# Mutating a minibinder against a Bbp16 family capsid cement protein

Target, a Bbp16 family capsid cement protein: MAILDNELTFSNAQAVTATAVSTNVVDLGVDRDIGVGEPVYLAVQVGTAFAGLTSLTVTLQTSDDNNTFTDLFSSGAIALADLTAGAQPVRAVVPSKTGRYLRVKYTVEGDGTAGTVTASLLLGPSGYRAYPSGIPVPYFSAS

Starting binder: SELMMEIKQLKKQIAFTKRELKKAEKKGDSKKVRERIEMLRENLMSLEAVLREDERELMREMMA

Folding the sequences together gives this model.
Amino acid sequence: MAILDNELTFSNAQAVTATAVSTNVVDLGVDRDIGVGEPVYLAVQVGTAFAGLTSLTVTLQTSDDNNTFTDLFSSGAIALADLTAGAQPVRAVVPSKTGRYLRVKYTVEGDGTAGTVTASLLLGPSGYRAYPSGIPVPYFSAS
Amino acid sequence: SELMMEIKQLKKQIAFTKRELKKAEKKGDSKKVRERIEMLRENLMSLEAVLREDERELMREMMA
């Protein structure tokens, strides 16, 4: 079993039945230009299949003070049919310019009764390009 | 293909960023608004650059 890095994880099997924000806020610290030289992705995966809702909208938000958040991008409405177990409805490029803090907002249309998400930042294919100091990476990804 | 799905997602991100930029440009002239405009403009440029590279890669795959 892989150990998720909480500094890069927004949600770990978070139940989302009503509009909510991610349980974790990712703090980029003083090195907030995370896209320098290679892309960083937001990946959202469905654990338990969603039920009851009409749609889920996933919005990446940023803040300078961890208090007032503004939107960086939104997935748009993702239909219930696309929110099956193991689906990855969102894999989006994180823009290179952000505030210090990132979080994800899950907007639910309809009356959700089930569904979980795991959401994290993924470093690009050459995740060791700059050997970034201060950015924790998963040490072990399998067991 | 995975590349075509990524391109589709990038286009949605660019459209969202353009809408947010238009909204911010209509607001008042505060420091916070100016900082958001600068962020959105730079992010639009970086997203468009990624899209252009992905579209070039797709063209290469189609021509192979």

All structures and binding effects described here are computed; none are measured.

## E42R

Is binding impaired by E42R?

Prediction: Yes, impaired relative to the template (the best design so far, here the starting binder). Glu42, on the binder's second helix, lies against target Lys97. Arginine leaves no reliable binding pose, perhaps because the two positive side chains repel.

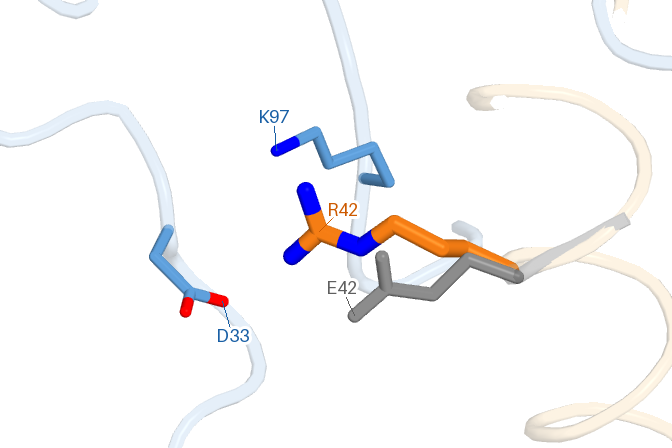
E42R overlaid on the template's pose near Asp33 and Lys97, with the old side chain gray, the new one orange and target residues blue. In every panel, a dashed line is a polar contact in that particular model; only those that persist from model to model count as bonds in the text.

## F16T

Would the F16T variant bind weaker than the template, or stronger?

Prediction: Weaker, most likely. Phe16, on the first helix, covers the target strand from Asp71 to Ser74. Threonine is probably too small to replace the ring, and the binder's placement becomes uncertain.

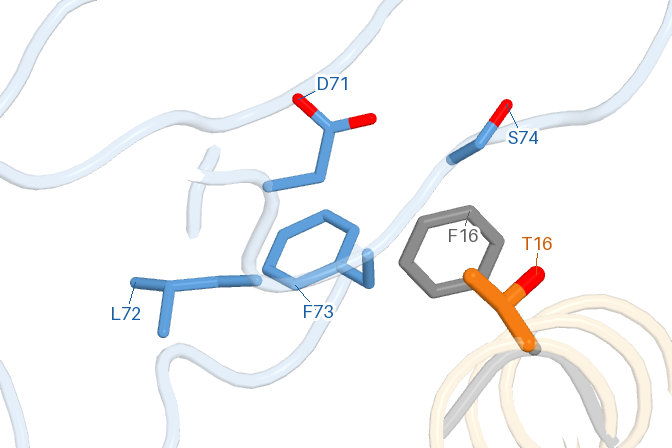
F16T beside target Asp71, Leu72, Phe73 and Ser74.

## L47A

What's the call on L47A: keep, cut, or indifferent?

Prediction: Indifferent; binding is flat. Second-helix Leu47 touches target Val93, while alanine makes no lasting contact. The binder shifts and loses contacts with target Ala92 and Thr62, but its Glu2 gains a possibly compensating salt bridge to Arg91. Leu47 stays.

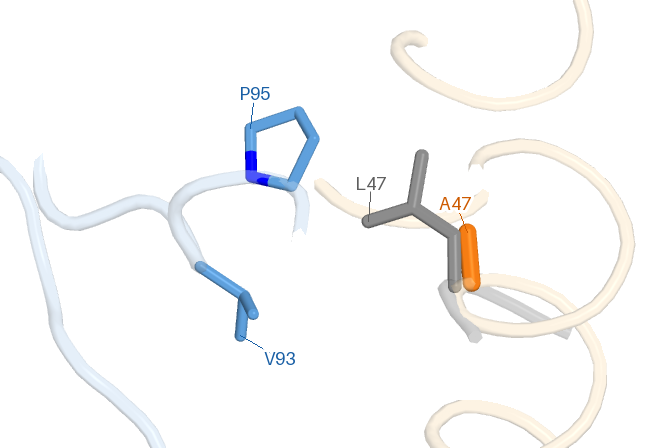
L47A near target Val93 and Pro95.

## F16L

Does F16L hurt binding?

Prediction: Yes, it hurts. Leucine is hydrophobic too, yet gives no dependable pose. The target's Asp71–Ser74 stretch seems to need a broad, flat ring.

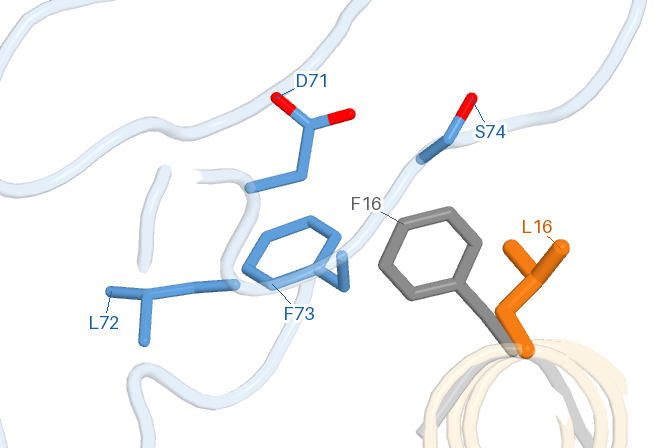
F16L overlaid on the template's pose at target Asp71 to Ser74.

## L10I and Q13L

Is binding impaired by L10I with Q13L?

Prediction: No, it's preserved. On the first helix, Ile10 only grazes target Val93, where leucine packed. Leu13 keeps glutamine's contact with target Phe73, trades Ala92 for Pro95, and cannot hydrogen-bond to the Val93 backbone. The binder shifts, pulling its Leu47 off Val93. New nonpolar packing may offset these losses, but neither mutation is adopted.

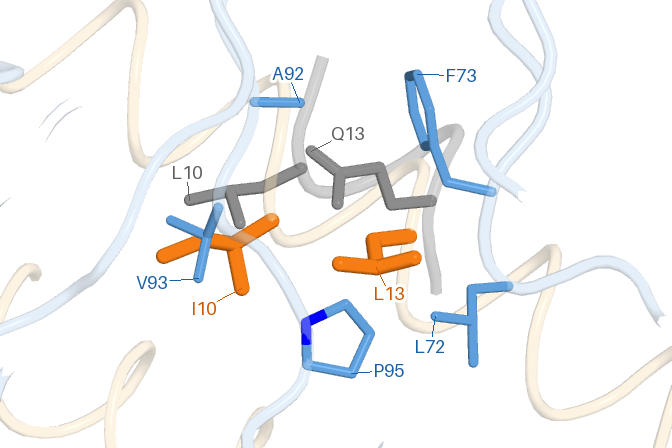
L10I and Q13L with target Leu72, Phe73, Ala92, Val93 and Pro95.

## F16Y

Would F16Y make binding weaker or stronger?

Prediction: Probably neither; roughly equal. Tyrosine holds target Phe73 and Ser74 but releases Asp71 and Leu72, and binder Met39 leaves target Thr62 as the pose moves. An aromatic ring apparently suffices. Phe16 remains.

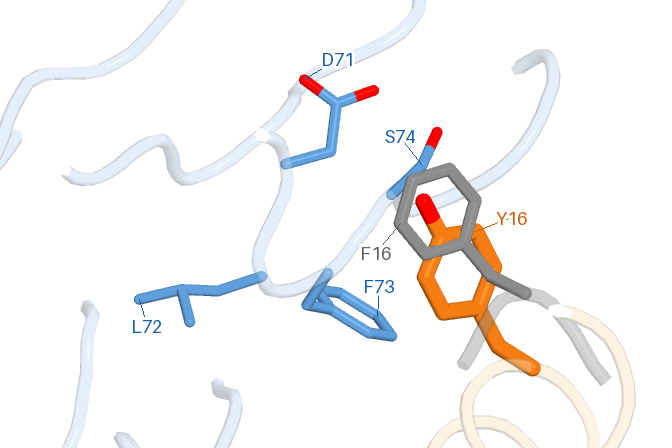
F16Y against target Asp71 to Ser74.

## Q13Y and F16L

Keep, cut, or indifferent on Q13Y with F16L?

Prediction: Cut; binding worsens greatly. No convincing pose emerges. F16L is already unfavorable alone, and tyrosine may add crowding where binder Gln13 fits against target Phe73 and Ala92.

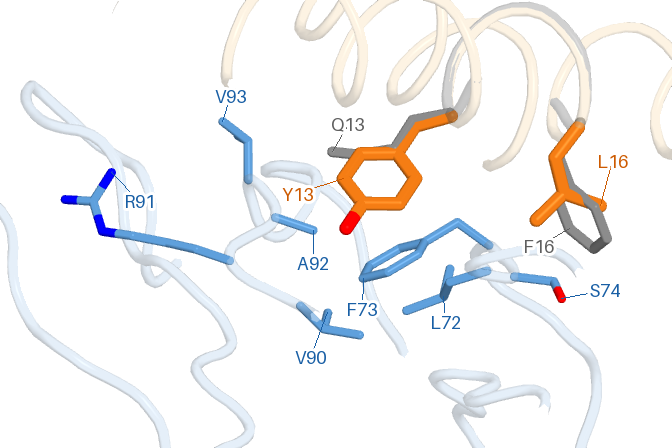
Q13Y and F16L overlaid on the template's pose near target Leu72 to Ser74 and Val90 to Val93.

## L3V and S46E

Do L3V and S46E together hurt binding?

Prediction: No, they help. Neither leucine nor valine at binder position 3 steadily touches the target. On the second helix, Ser46 only brushes target Ser96. As the pose adjusts, the longer Glu46 packs against Pro95 and Ser96, and hydrogen-bonds to Ser96's backbone and side chain. A carboxylate suits such donors, though neither mutation is tested alone. Both enter the template.

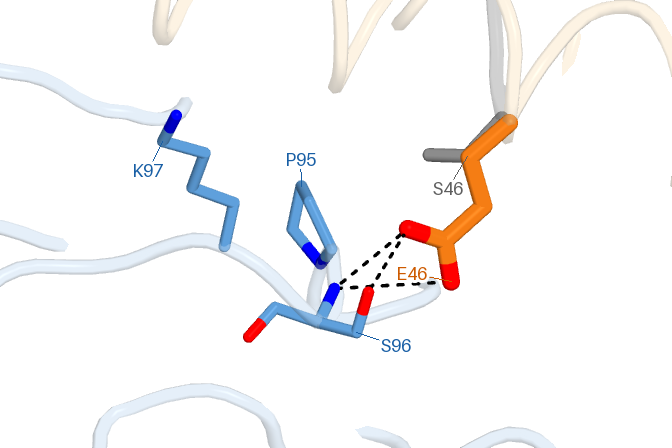
S46E beside target Pro95, Ser96 and Lys97.

## L47M

Is binding impaired by L47M?

Prediction: Yes, severely. Methionine loses leucine's contact with target Val93 and finds no steady replacement. Alanine gave up that contact harmlessly in the earlier template, so the loss alone doesn't explain the drop.

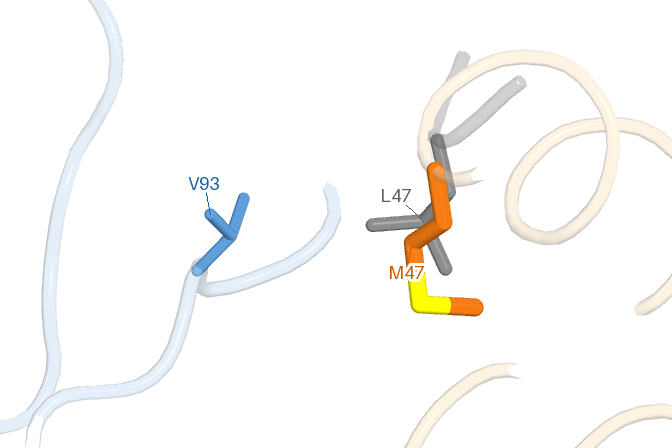
L47M near target Val93.

## V50H

Would the V50H variant bind weaker than the template, or stronger?

Prediction: Stronger, most likely. Val50, further along the second helix, has no persistent target contact. Histidine reaches target Pro39 and Val93, so its larger ring probably extends the packed surface. His50 joins the template.

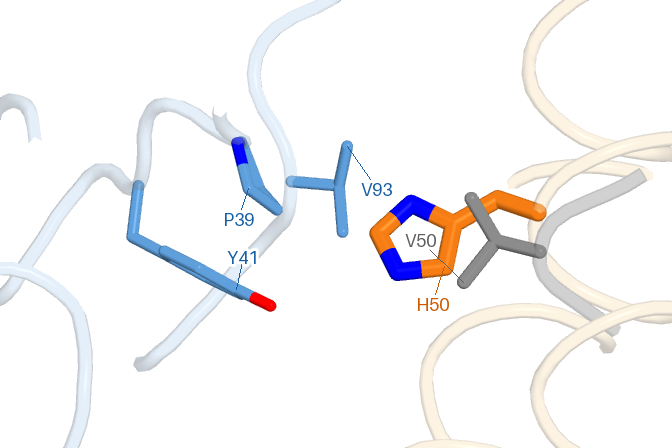
V50H with target Pro39, Tyr41 and Val93.

## N43I

What's the call on N43I: keep, cut, or indifferent?

Prediction: Keep; binding improves. Second-helix Asn43 touches target Pro95 and hydrogen-bonds to the Lys97 backbone. Isoleucine retains only the Pro95 contact, and binder Met39 loses target Leu72. The gain may come from a nonpolar side chain that suits proline's ring and fits a helix better than asparagine does. Ile43 is carried forward.

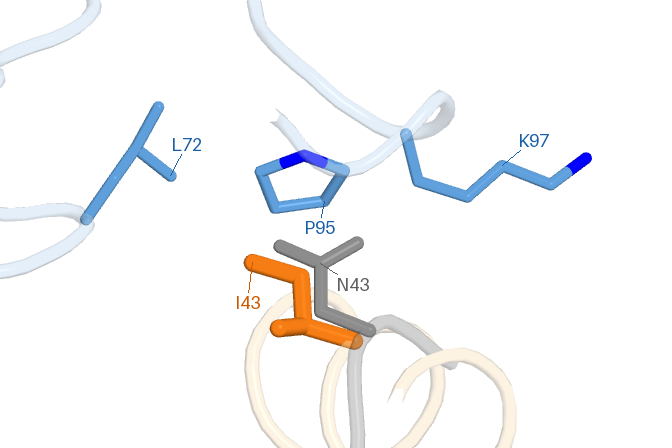
N43I with target Leu72, Pro95 and Lys97.

## Q13S and F16L

Do Q13S and F16L together hurt binding?

Prediction: Yes, badly. In the template, Gln13 touches target Phe73, Ala92 and Val93 and hydrogen-bonds to the Val93 backbone. Shortening it while removing the Phe16 ring leaves no trustworthy pose, though serine's share of the damage is unknown.

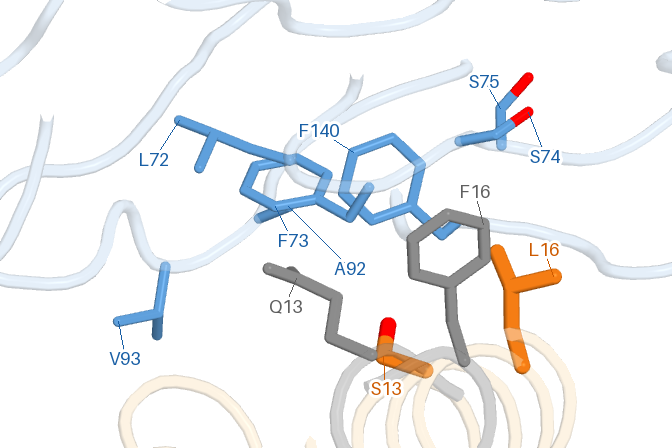
Q13S and F16L near target Leu72 to Ser75, Ala92, Val93 and Phe140.

## L47M with His50 and Ile43

Is binding impaired by L47M in the current template?

Prediction: No, it's preserved. Methionine again leaves target Val93, but now settles against Pro95. The neighboring binder residues His50 and Ile43 may be what makes it tolerable. Leu47 is retained.

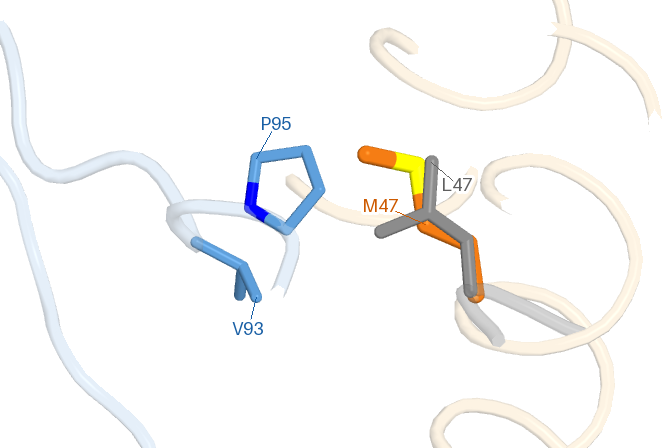
L47M with target Val93 and Pro95.

## D54I

Would D54I make binding weaker or stronger?

Prediction: Weaker, most likely. Neither aspartate nor isoleucine at this second-helix position steadily touches the target, so the contacts offer no explanation.

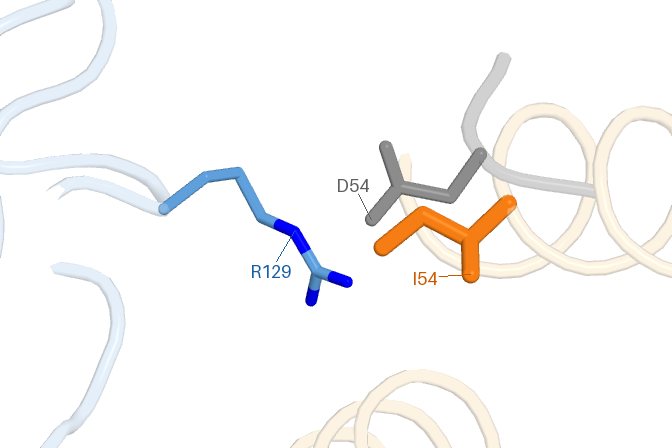
D54I with target Arg129.

## F16W and E53R

Keep, cut, or indifferent on F16W with E53R?

Prediction: Indifferent; binding is flat. Tryptophan covers the same target Asp71–Ser74 stretch as phenylalanine, consistent with a preference for aromatics, though binder Arg36 loses its hydrogen bond to target Thr70. Position 53, on the second helix, forms no stable contact before or after. The template is unchanged.

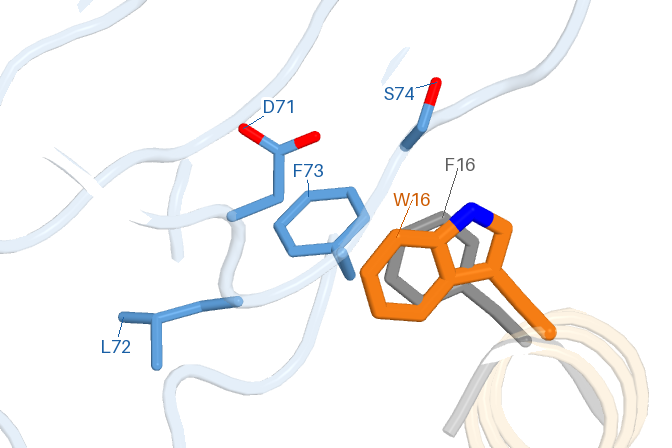
F16W against target Asp71 to Ser74.

## L10V

Does L10V hurt binding?

Prediction: No, binding is essentially unchanged. Valine, like isoleucine earlier, just skims target Val93, suggesting that leucine's closer fit contributes little. Leu10 stays.

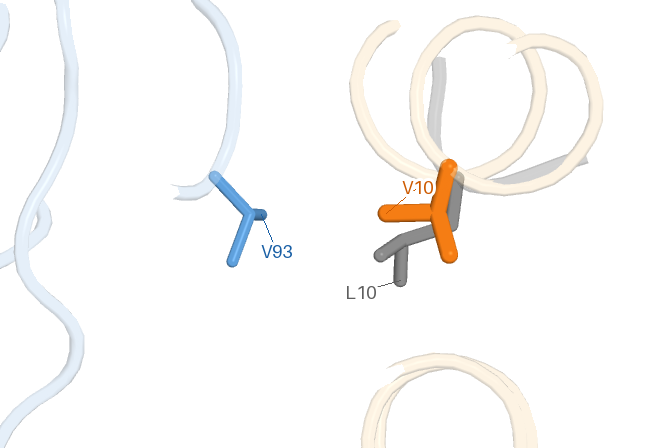
L10V beside target Val93.

## F16Q

Is binding impaired by F16Q?

Prediction: Yes, heavily. Glutamine lies against target Ser74 and Ser75, abandoning Asp71 to Phe73. In the shifted binder, Gln9 loses target Ala92, Leu10 loses Val93, and Arg36 loses its hydrogen bond to Thr70. The ring appears to help position both helices.

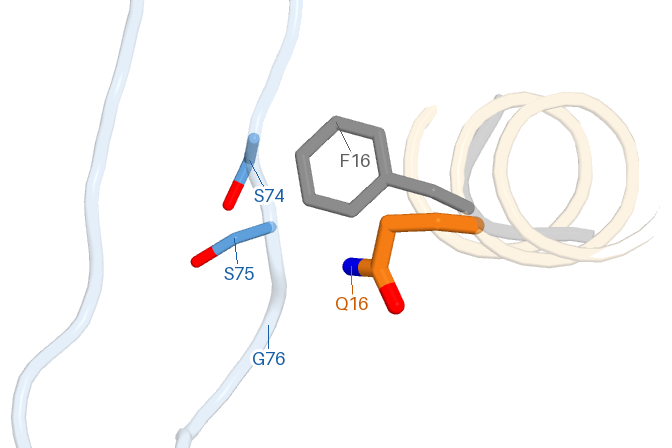
F16Q near target Ser74, Ser75 and Gly76, with the old binder overlaid on the new pose.

## E53K

Would the E53K variant bind weaker than the template, or stronger?

Prediction: Probably neither; roughly equal. Neither side chain holds a target contact, which may be why reversing the charge matters little. Glu53 remains.

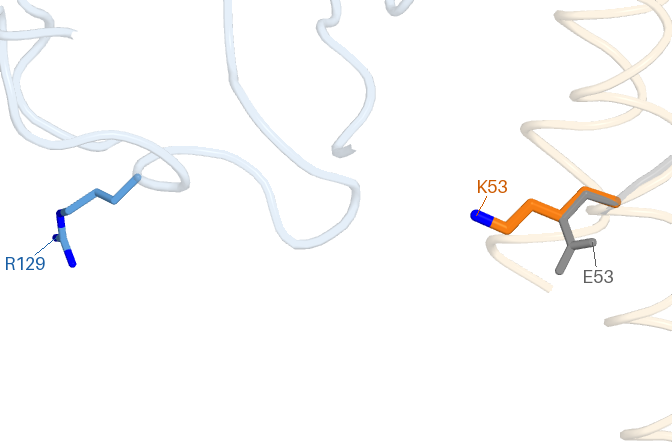
E53K with target Arg129.

## K12P and F16K

What's the call on K12P with F16K: keep, cut, or indifferent?

Prediction: Cut; binding worsens sharply. Binder Lys12 only grazes target Phe73, but proline there could break the first helix, while Lys16 replaces the ring with a flexible, charged chain. No credible pose results, and either mutation could be responsible.

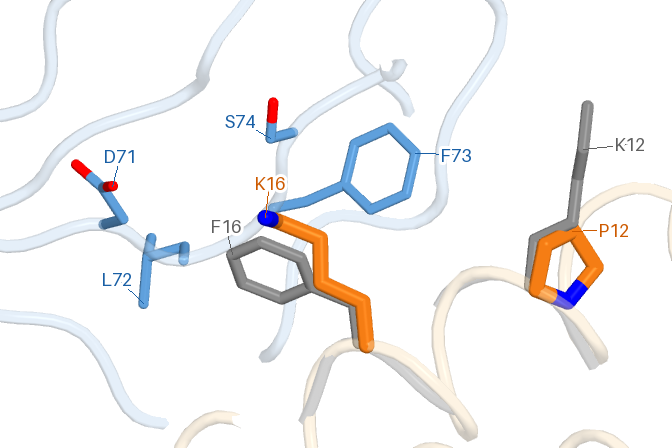
K12P and F16K overlaid on the template's pose at target Asp71 to Ser74.

## What does this target want from a binder?

The best design carries L3V, N43I, S46E and V50H. It has a confidently modelled interface and is predicted to bind far better than the starting binder.

Final binder: SEVMMEIKQLKKQIAFTKRELKKAEKKGDSKKVRERIEMLREILMELEAHLREDERELMREMMA

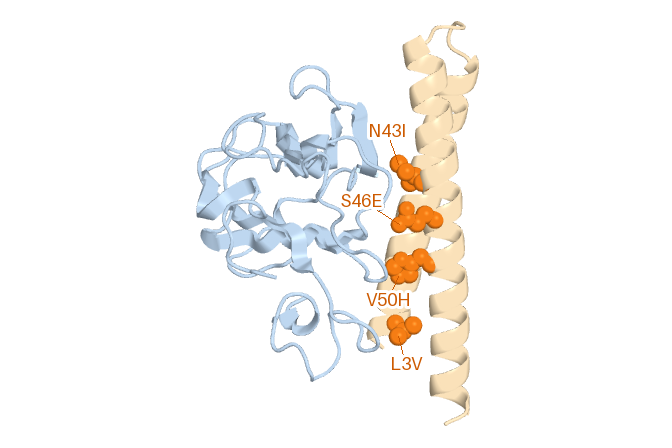
The final complex, with the target pale blue, the binder pale orange and side chains that differ from the start as orange spheres.

On the binder's first helix, the predictions favor an aromatic residue at 16, over target Asp71–Ser74. Phenylalanine, tyrosine and tryptophan (tested alongside E53R) fare similarly. Gln13 provides packing and a hydrogen bond to the target's Val93 backbone, although leucine is tolerated together with L10I. Position 10 accepts several aliphatic side chains. Binder Glu6, engaging target Tyr41 and Arg91, and Gln9, against Arg91 and Ala92, go untested.

On the second helix, they favor nonpolar Ile43 against target Pro95, a histidine ring at 50 against Pro39 and Val93, and glutamate at 42 beside Lys97. Glu46 supplies hydrogen bonds to target Ser96, with the caveat that it arrives together with Val3. Binder Arg36, bonding to target Thr70 and the Asp71 backbone, and Met39, against Thr62 and Thr98, also line the interface but are never varied.

The predictions argue against non-aromatic residues at binder position 16, arginine at 42 and isoleucine at 54, while proline at 12 is suspect on chemical grounds. Leucine is the safer choice at 47, where methionine's effect depends on the template, and a positive charge at 53 brings no predicted gain.